The target is the UPF0102 protein IANPNBLG_01320 from Acidobacteriota.

Target sequence: MFDWLRHRARLRRWDHDRAWGRRGEDVAHRYLRARGYTIVARNYRTRSGSGEVDLIGWDGKTLAFIEVKARRTEEFGSPDRAVDPEKQRRLLIAARDYARHAGVEWEKTRFDIVSVVWRKPEGVTLIRDAFAKTDAAARGGY

Starting minibinder sequence: MRLRIYDPEGRQLAELAGSFEVADVMAALEHLRSQGKGRKHIVIADPAGLEAIAREAERFGEIVIMSEEQWRAYEERLRALRQ

Predicted complex (target, then binder):
């Protein structure tokens, strides 16, 4: 395959993926609110740019840091896509930063995943407590 | 359409809503297993999804499938046991 064909296809996909990403966050936001979450932040970024969280909200007394994944139907299902260590690290950085500034005890925090699949109607998956609050990958030595 | 996954203690681990397929359910179960949640899960599904889910769920071991009404009765029993 020629590199310029791949390059042009990647640019068009990037524009569509950005649009799907924003729509996915809107769907996730509405879904979580319907499930009793109180959303307090969207697209939170640390000042350094090292951390980022798609949605932050209260699920009762638990402060949830929520990753939103949006995908097309044909591209579902790979376990390798379900967990990205670099994305998880950036989420952890943002979560610790936010909790510190908000005065929330780390023990009262949780990481959730919301996946949005583009069907009619949209498919939504919510996984509560989706991964650990420790950065084992960053400790990395062993 | 809606499907909920609980642990044996009645804690909701996941919820799938709207338009989803067996592959979406299996991906959620695989993720939960990778996080040490074990193989025993309680799944609530509408009648339209049960046969396909049952066929694929055998790979995950024991799964209990309930209607919404059966789950409410189960939840009430769990609450009574905690008191």
């Amino acid at each position: 395959m020629f590199d310029w064909l791949r390059h042009r296809a990647r640019l068009r996909r990037w524009d569509h993926d950005r649009a799907w990403g924003r729509r996915g966050e809107d769907v996730a936001h509405r879904y979580l609110r319907a499930r009793g979450y109180t959303i307090v932040a969207r697209n939170y970024r640390t000042r350094s740019g090292s951390g980022e969280v798609d949605l932050i909200g209260w699920d009762g007394k638990t402060l949830a840091f929520i990753e939103v994944k949006a995908r097309r139907t044909e591209e579902f299902g790979s376990p390798d896509r379900a967990v990205d260590p670099e994305k998880q690290r950036r989420l952890l950085i943002a979560a610790r930063d936010y909790a510190r500034h908000a005065g929330v005890e780390w023990e009262k925090t949780r990481f959730d995943i919301v996946s949005v699949v583009w069907r009619k109607p949209e498919g939504v998956t919510l996984i509560r407590d989706a991964f650990a609050k420790t950065d084992a990958a960053a400790r990395g030595g062993y | 359409m809606r499907l909920r996954i609980y642990d044996p203690e009645g804690r909701q681990l996941a919820e799938l809503a709207g338009s989803f397929e067996v592959a979406d359910v299996m991906a959620a179960l695989e993720h939960l297993r990778s996080q040490g949640k074990g193989r025993k899960h309680i799944v609530i599904a509408d009648p339209a999804g049960l046969e396909a889910i049952a066929r694929e769920a055998e790979r995950f071991g024991e799964i209990v499938i309930m209607s919404e009404e059966q789950w409410r009765a189960y939840e009430e029993r769990l609450r009574a046991l905690r008191q």

All structures and binding changes described here are computed predictions, not laboratory measurements.

## Trial 1: E15I

According to the prediction, the E15I variant binds far worse than the starting design. E15, on the binder's second strand, hydrogen-bonds to target Y31, forms a salt bridge with target R35 and pairs its backbone with target L126. Isoleucine suits a strand but can make neither side-chain bond. That loss is the likely cause, although the variant cannot be placed reliably on the target.

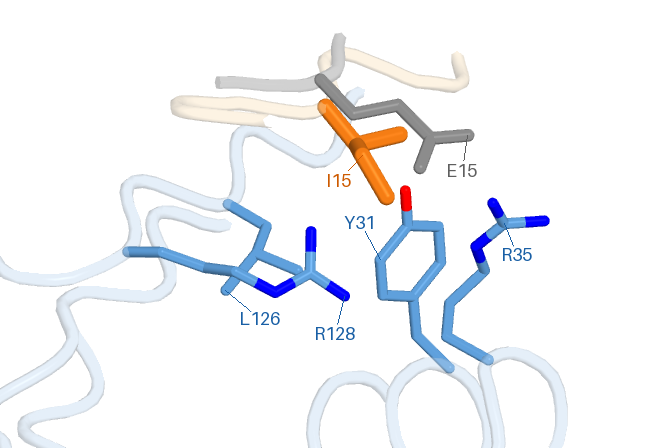
E15I overlaid on the earlier design's pose, with the old side chain in gray, the new one in orange and target Y31, R35, L126 and R128 in blue. The close-ups each come from a single predicted structure, whose polar contacts are dashed; the description keeps to bonds found in a majority of the models.

## Trial 2: H31L

With H31L, predicted binding improves over the starting design. H31, on the binder's first helix, rests against target I127 and hydrogen-bonds to the backbone of target A130. Leucine gives up that bond but keeps the I127 contact, and probably suits this nonpolar neighbor better. Elsewhere, binder Q12 gains a hydrogen bond to target R128, while binder A17 loses touch with target Y31. This variant becomes the current lead.

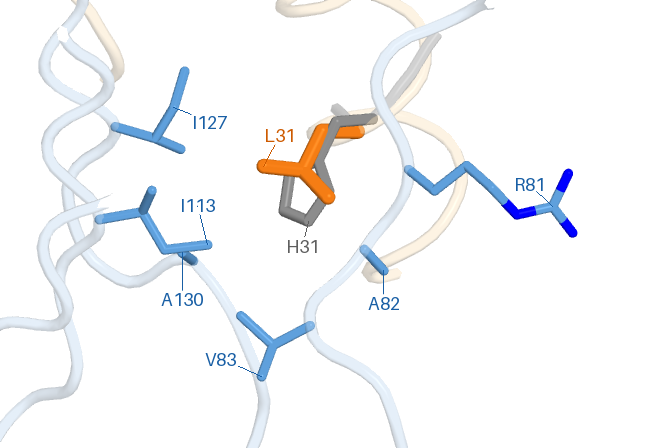
H31L with target R81, A82, V83, I113, I127 and A130.

## Trial 3: Q12E+E15Q

Q12E+E15Q is predicted to make a worse binder than the current lead. At binder loop position 12, a hydrogen bond to target R128 becomes a salt bridge. At position 15 the trade runs the other way: glutamine hydrogen-bonds to target Y31 and R35, but the salt bridge is gone. The charge may be worth more at 15 than at 12, though the two replacements are not separated here.

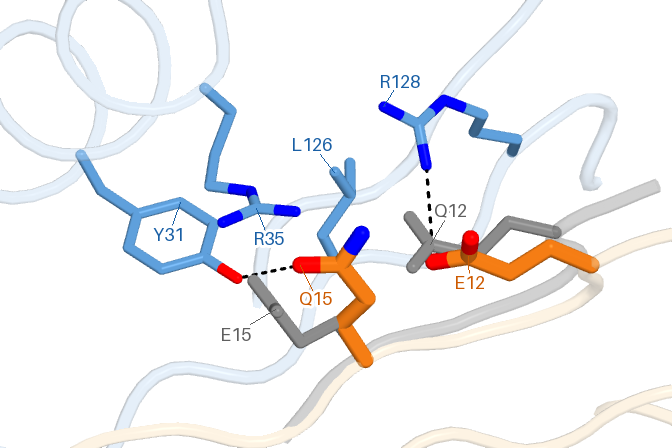
Q12E+E15Q with target Y31, R35, L126 and R128.

## Trial 4: E21K

E21K appears to have little effect on modelled binding, and the current lead stays. E21, in a binder loop, lies against target R119 and forms a salt bridge with it. Lysine keeps the packing but puts a positive charge beside the arginine. Tolerance of this reversal suggests that the salt bridge contributes little.

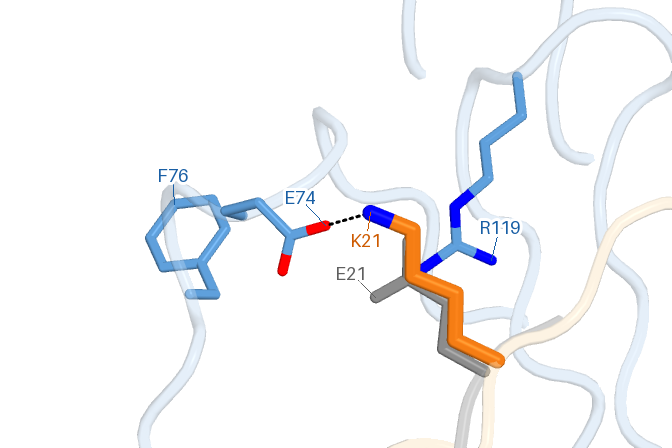
E21K with target E74, F76 and R119.

## Trial 5: Q35R+G38S

Following Q35R+G38S, the binder is expected to bind more strongly. Q35, on its first helix, touches target A130 and F131. Arginine lies against target F131 and A132 and engages target D129 through both a salt bridge and a hydrogen bond to its backbone. Binder L31 also gains contact with target A130, while binder K37 loses its bond to the D129 backbone.

Loop position 38 has no lasting target contact before or after, so the arginine is the likelier contributor, but it is not tested alone. Both replacements enter the current lead.

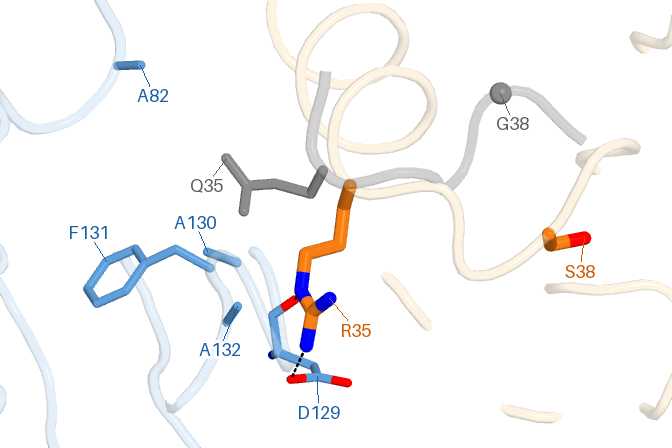
Q35R+G38S with target A82, D129, A130, F131 and A132.

## Trial 6: E15R+L32V

Predicted affinity for the E15R+L32V variant drops steeply, and no dependable bound structure emerges. Arginine at binder position 15 would face target R35, turning an attraction into a repulsion. Binder L32, on the first helix, only grazes target I127. The charge reversal is therefore the more plausible cause, though valine may share the blame.

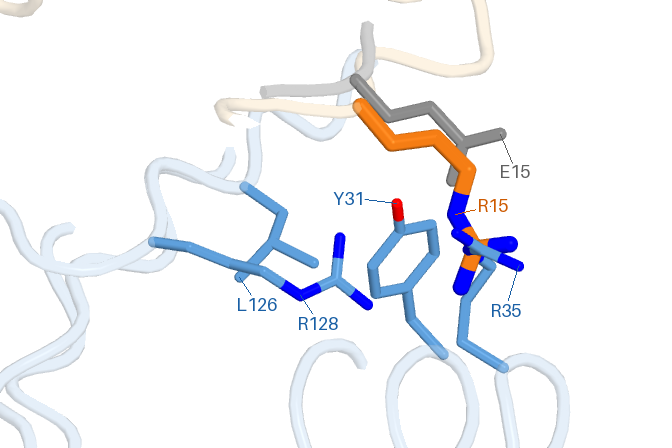
E15R overlaid on the earlier design's pose, with target Y31, R35, L126 and R128.

## Trial 7: E15R+L16M

The prediction has E15R+L16M binding far worse than the current lead, again without a trustworthy placement. Binder L16 normally sits against target T125, and whether methionine could do so remains unknown. Both this trial and the previous one carry E15R, which strengthens the inference that a positive charge is unwelcome beside target R35.

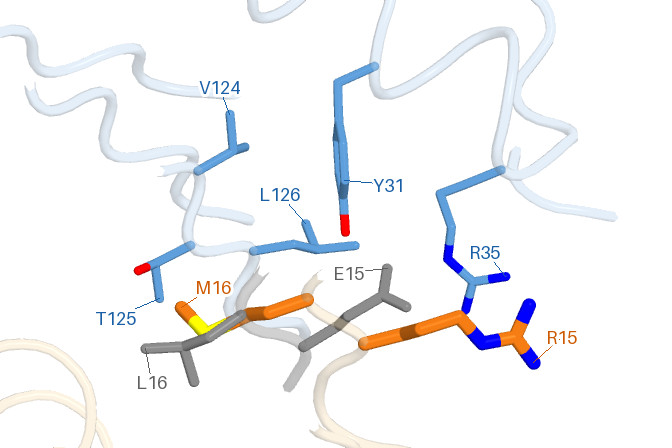
E15R+L16M overlaid on the earlier design's pose, with target Y31, R35, V124, T125 and L126.

## Trial 8: L31H

With L31H, computed binding deteriorates versus the current lead, so leucine stays. The restored histidine touches target I127 and A130, as leucine does, and adds a hydrogen bond to the A130 backbone. An extra bond need not be a net gain: a polar ring must shed water to enter an interface, and here the bond may not repay that cost.

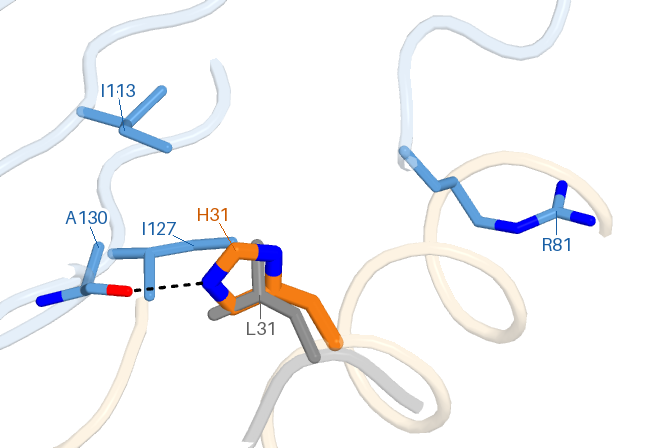
L31H with target R81, I113, I127 and A130.

## Trial 9: L13M+R35E

L13M+R35E is predicted to give a far worse binder, whose position on the target is uncertain. L13, on the binder's second strand, bonds to target R128 through the backbone, which methionine should also allow. Glutamate at binder position 35, however, would confront target D129 with a like charge where arginine makes a salt bridge. Repulsion is a reasonable explanation, though this pair cannot prove it.

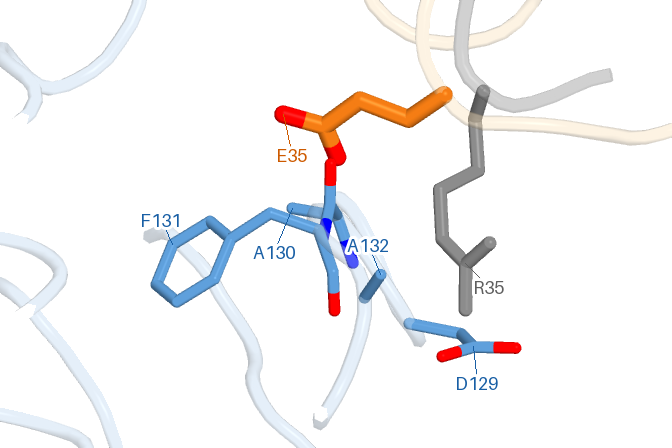
R35E overlaid on the earlier design's pose, with target D129, A130, F131 and A132.

## Trial 10: L16A+D24S

L16A+D24S appears to impair modelled binding severely. Alanine at binder position 16 still meets target T125, but offers less nonpolar surface. On the first helix, serine exchanges the salt bridges from D24 to target R71 and R119 for a hydrogen bond to target E74. Either loss could explain the result, and added packing by binder E15 and A17 evidently does not compensate.

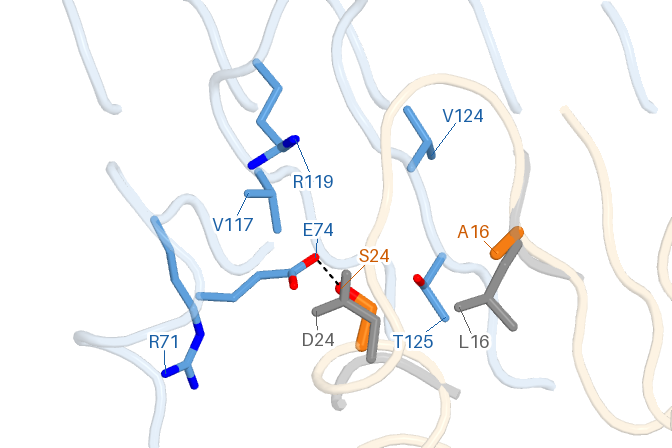
L16A+D24S with target R71, E74, V117, R119, V124 and T125.

## Trial 11: H41Y+L50R

Following H41Y+L50R, the binder is predicted to hold the target more strongly, and both replacements join the current lead. Position 41 on the binder's third strand and position 50 on its second helix make no persistent target contact in either form. Binder D24 does gain contact with target F76. An indirect effect through the binder's fold is possible, but the contacts do not explain the improvement.

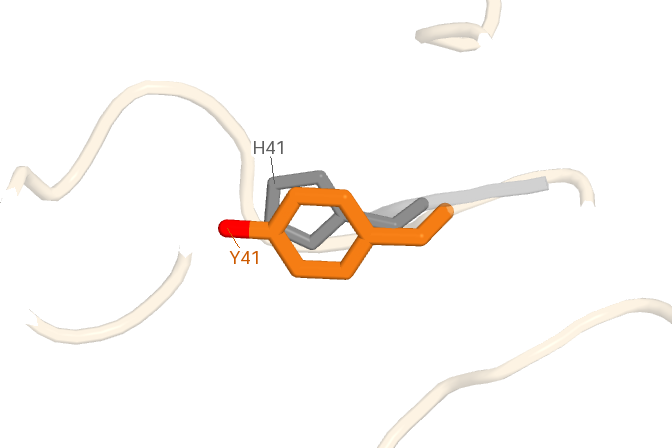
H41Y, with no target residue near enough to be drawn.

## Trial 12: R2D

Predicted affinity for the R2D variant stays about the same, and the replacement is not kept. On the binder's first strand, aspartate turns a like-charge encounter with target R35 into a salt bridge. Binder E15 gains a salt bridge with target R128, while binder D24 and R35 lose contact with target F76 and A132, respectively. These shifts may cancel, or position 2 may simply matter little.

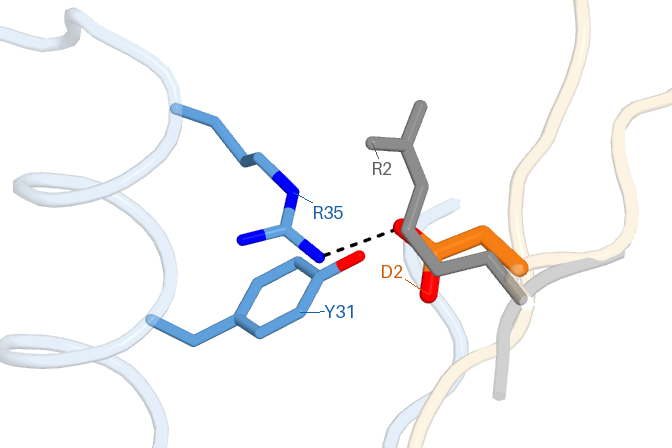
R2D with target Y31 and R35.

## Trial 13: L31H+R35Q

According to the prediction, L31H+R35Q binds far worse than the current lead. Both replacements restore starting residues on the first helix. Histidine keeps the contact with target I127 but trades packing against target A130 for a bond to its backbone. Binder R35, which in the current lead lies along target A130, F131 and A132 without its earlier salt bridge, gives way to a glutamine touching only F131. Binder Q12 also loses its hydrogen bond to target R128. Thinner packing over this patch plausibly contributes to the drop.

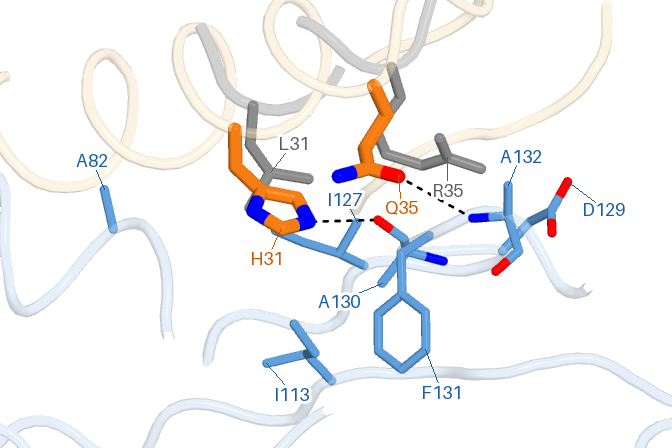
L31H+R35Q with target A82, I113, I127, D129, A130, F131 and A132.

## Trial 14: A14L+E21L

With A14L+E21L, predicted binding deteriorates sharply. A14, on the binder's second strand, sits against target I127, and leucine reaches target T125 as well. Binder position 21 touches target R119 before and after. The contacts show no obvious loss, but position 21 has already tolerated lysine, so suspicion falls on extra bulk at 14 crowding the paired strands.

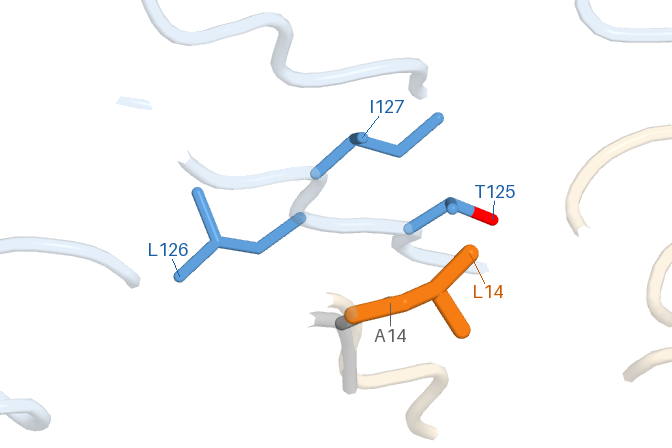
A14L with target T125, L126 and I127.

## Trial 15: L31Y+E56R

L31Y+E56R is computed to be a roughly neutral change and is not carried forward. Tyrosine at binder position 31 keeps the contacts with target I127 and A130, bonds to the A130 backbone and extends to target P79, D80 and R81. Position 56, on the second helix, makes no stable target contact. Binder E15, D24 and R35 each lose some packing, which may offset the ring's wider reach.

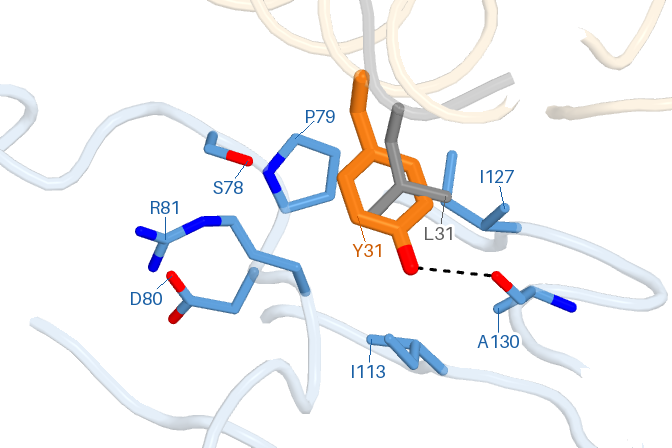
L31Y with target S78, P79, D80, R81, I113, I127 and A130.

## Trial 16: Q12E+R35Q

Q12E+R35Q appears to leave predicted binding unchanged, so the current lead stands. Binder E12 forms a salt bridge with target R128 in place of glutamine's hydrogen bond and packing. Binder Q35 still touches target A130 and F131 but falls short of A132. The new salt bridge may balance that loss, or arginine may matter only modestly while leucine occupies position 31.

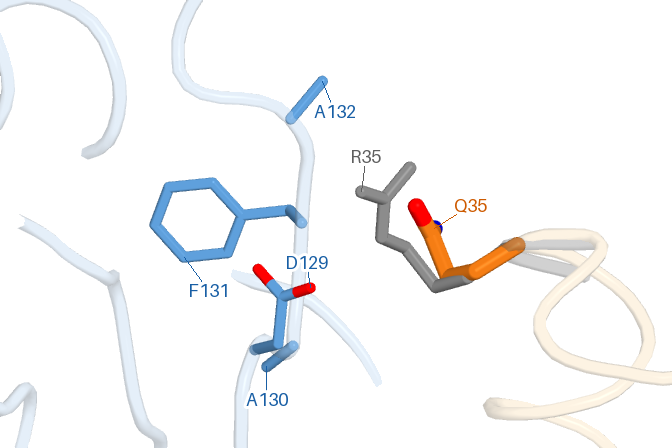
R35Q with target D129, A130, F131 and A132.

## Trial 17: L16S+A27L

Following L16S+A27L, the binder is expected to bind much more weakly. Serine keeps leucine's contact with target T125 and adds a hydrogen bond, but binder S19 loses its bonds to the backbone of target K120 and P121. Position 27, on the first helix, has no sustained target contact either way. As in trial 10, shrinking L16 accompanies a large drop, although a bulkier residue at 27 could also disturb the binder's fold.

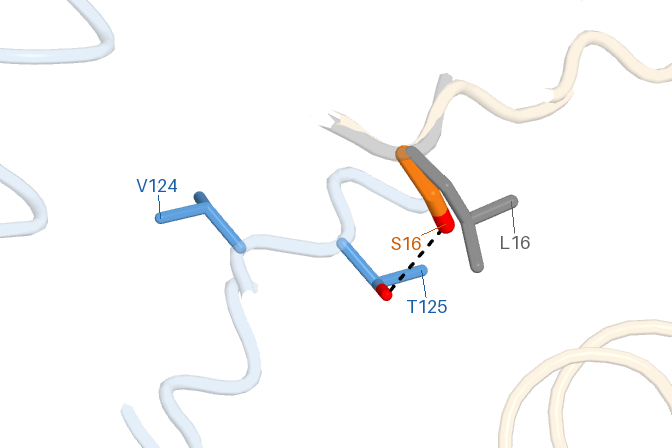
L16S with target V124 and T125.

## Trial 18: A14H

Predicted affinity for the A14H variant falls far below that of the current lead, and the binder finds no convincing placement. Alanine's methyl group fits against target I127, where a histidine ring is probably too large. This replacement isolates position 14 and supports crowding as a reading of trial 14.

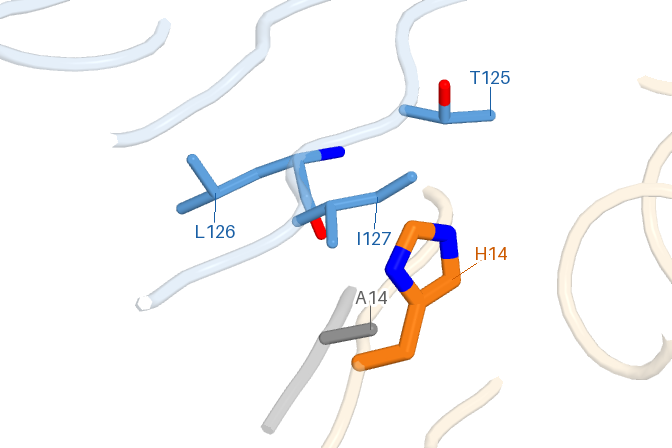
A14H with target T125, L126 and I127.

## Trial 19: L31H+I44V

The prediction has L31H+I44V binding about as well as the current lead, which is retained. Histidine preserves the contacts with target I127 and A130, touches target D80 and bonds to the backbones of D80 and A130. Position 44, on the binder's third strand, makes no consistent target contact. The D80 bond or an indirect effect of valine may explain the difference from trial 8, so leucine's advantage seems to depend on its surroundings.

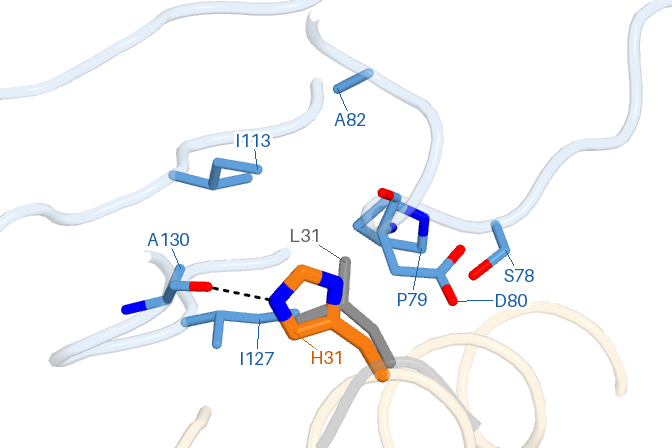
L31H with target S78, P79, D80, A82, I113, I127 and A130.

## The resulting design

The best design is the one from trial 11, which carries H31L+Q35R+G38S+H41Y+L50R. It is predicted to bind far better than the starting design, and its interface is modelled with confidence.

Final sequence: MRLRIYDPEGRQLAELAGSFEVADVMAALELLRSRGKSRKYIVIADPAGREAIAREAERFGEIVIMSEEQWRAYEERLRALRQ

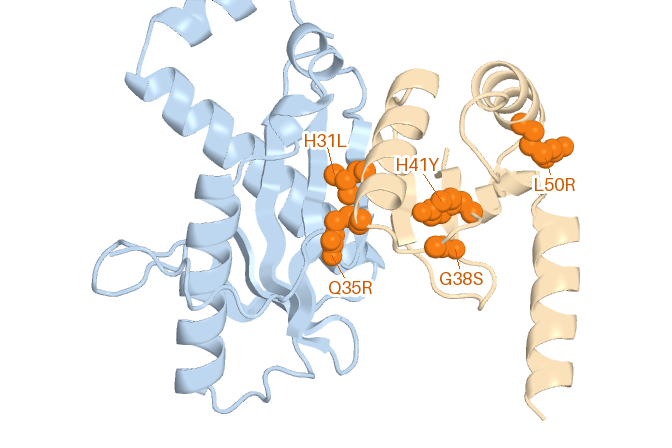
The whole final complex, with the target in pale blue, the binder in pale orange and the side chains that differ from the start as orange spheres.

## What this target wants from a binder

The predictions favor a binder strand and adjoining loop, positions 13 to 19, whose backbone pairs with the target between E122 and R128. Along it they favor a small alanine at 14 against target I127, a glutamate at 15 for target Y31 and R35, and probably a sizeable nonpolar residue at 16 over target T125.

On the binder's first helix, they favor leucine at 31 against target I127 and A130, although tyrosine and histidine match it in particular combinations. Arginine at 35 suits the target loop from D129 to A132, with glutamine doing as well when accompanied by Q12E. Aspartate at 24, near target R119 and F76, looks worth keeping, though it is only replaced as part of a pair. H41Y+L50R is favored for reasons the contacts leave open.

The predictions argue against bulk at binder position 14 and against removing or reversing the charge at 15. On the evidence of paired replacements, they also discourage a small residue at 16, an acid at 35, and reverting 31 and 35 together. Charge reversals at 2 and 21 make little predicted difference, so an added salt bridge alone is no reason to expect tighter binding.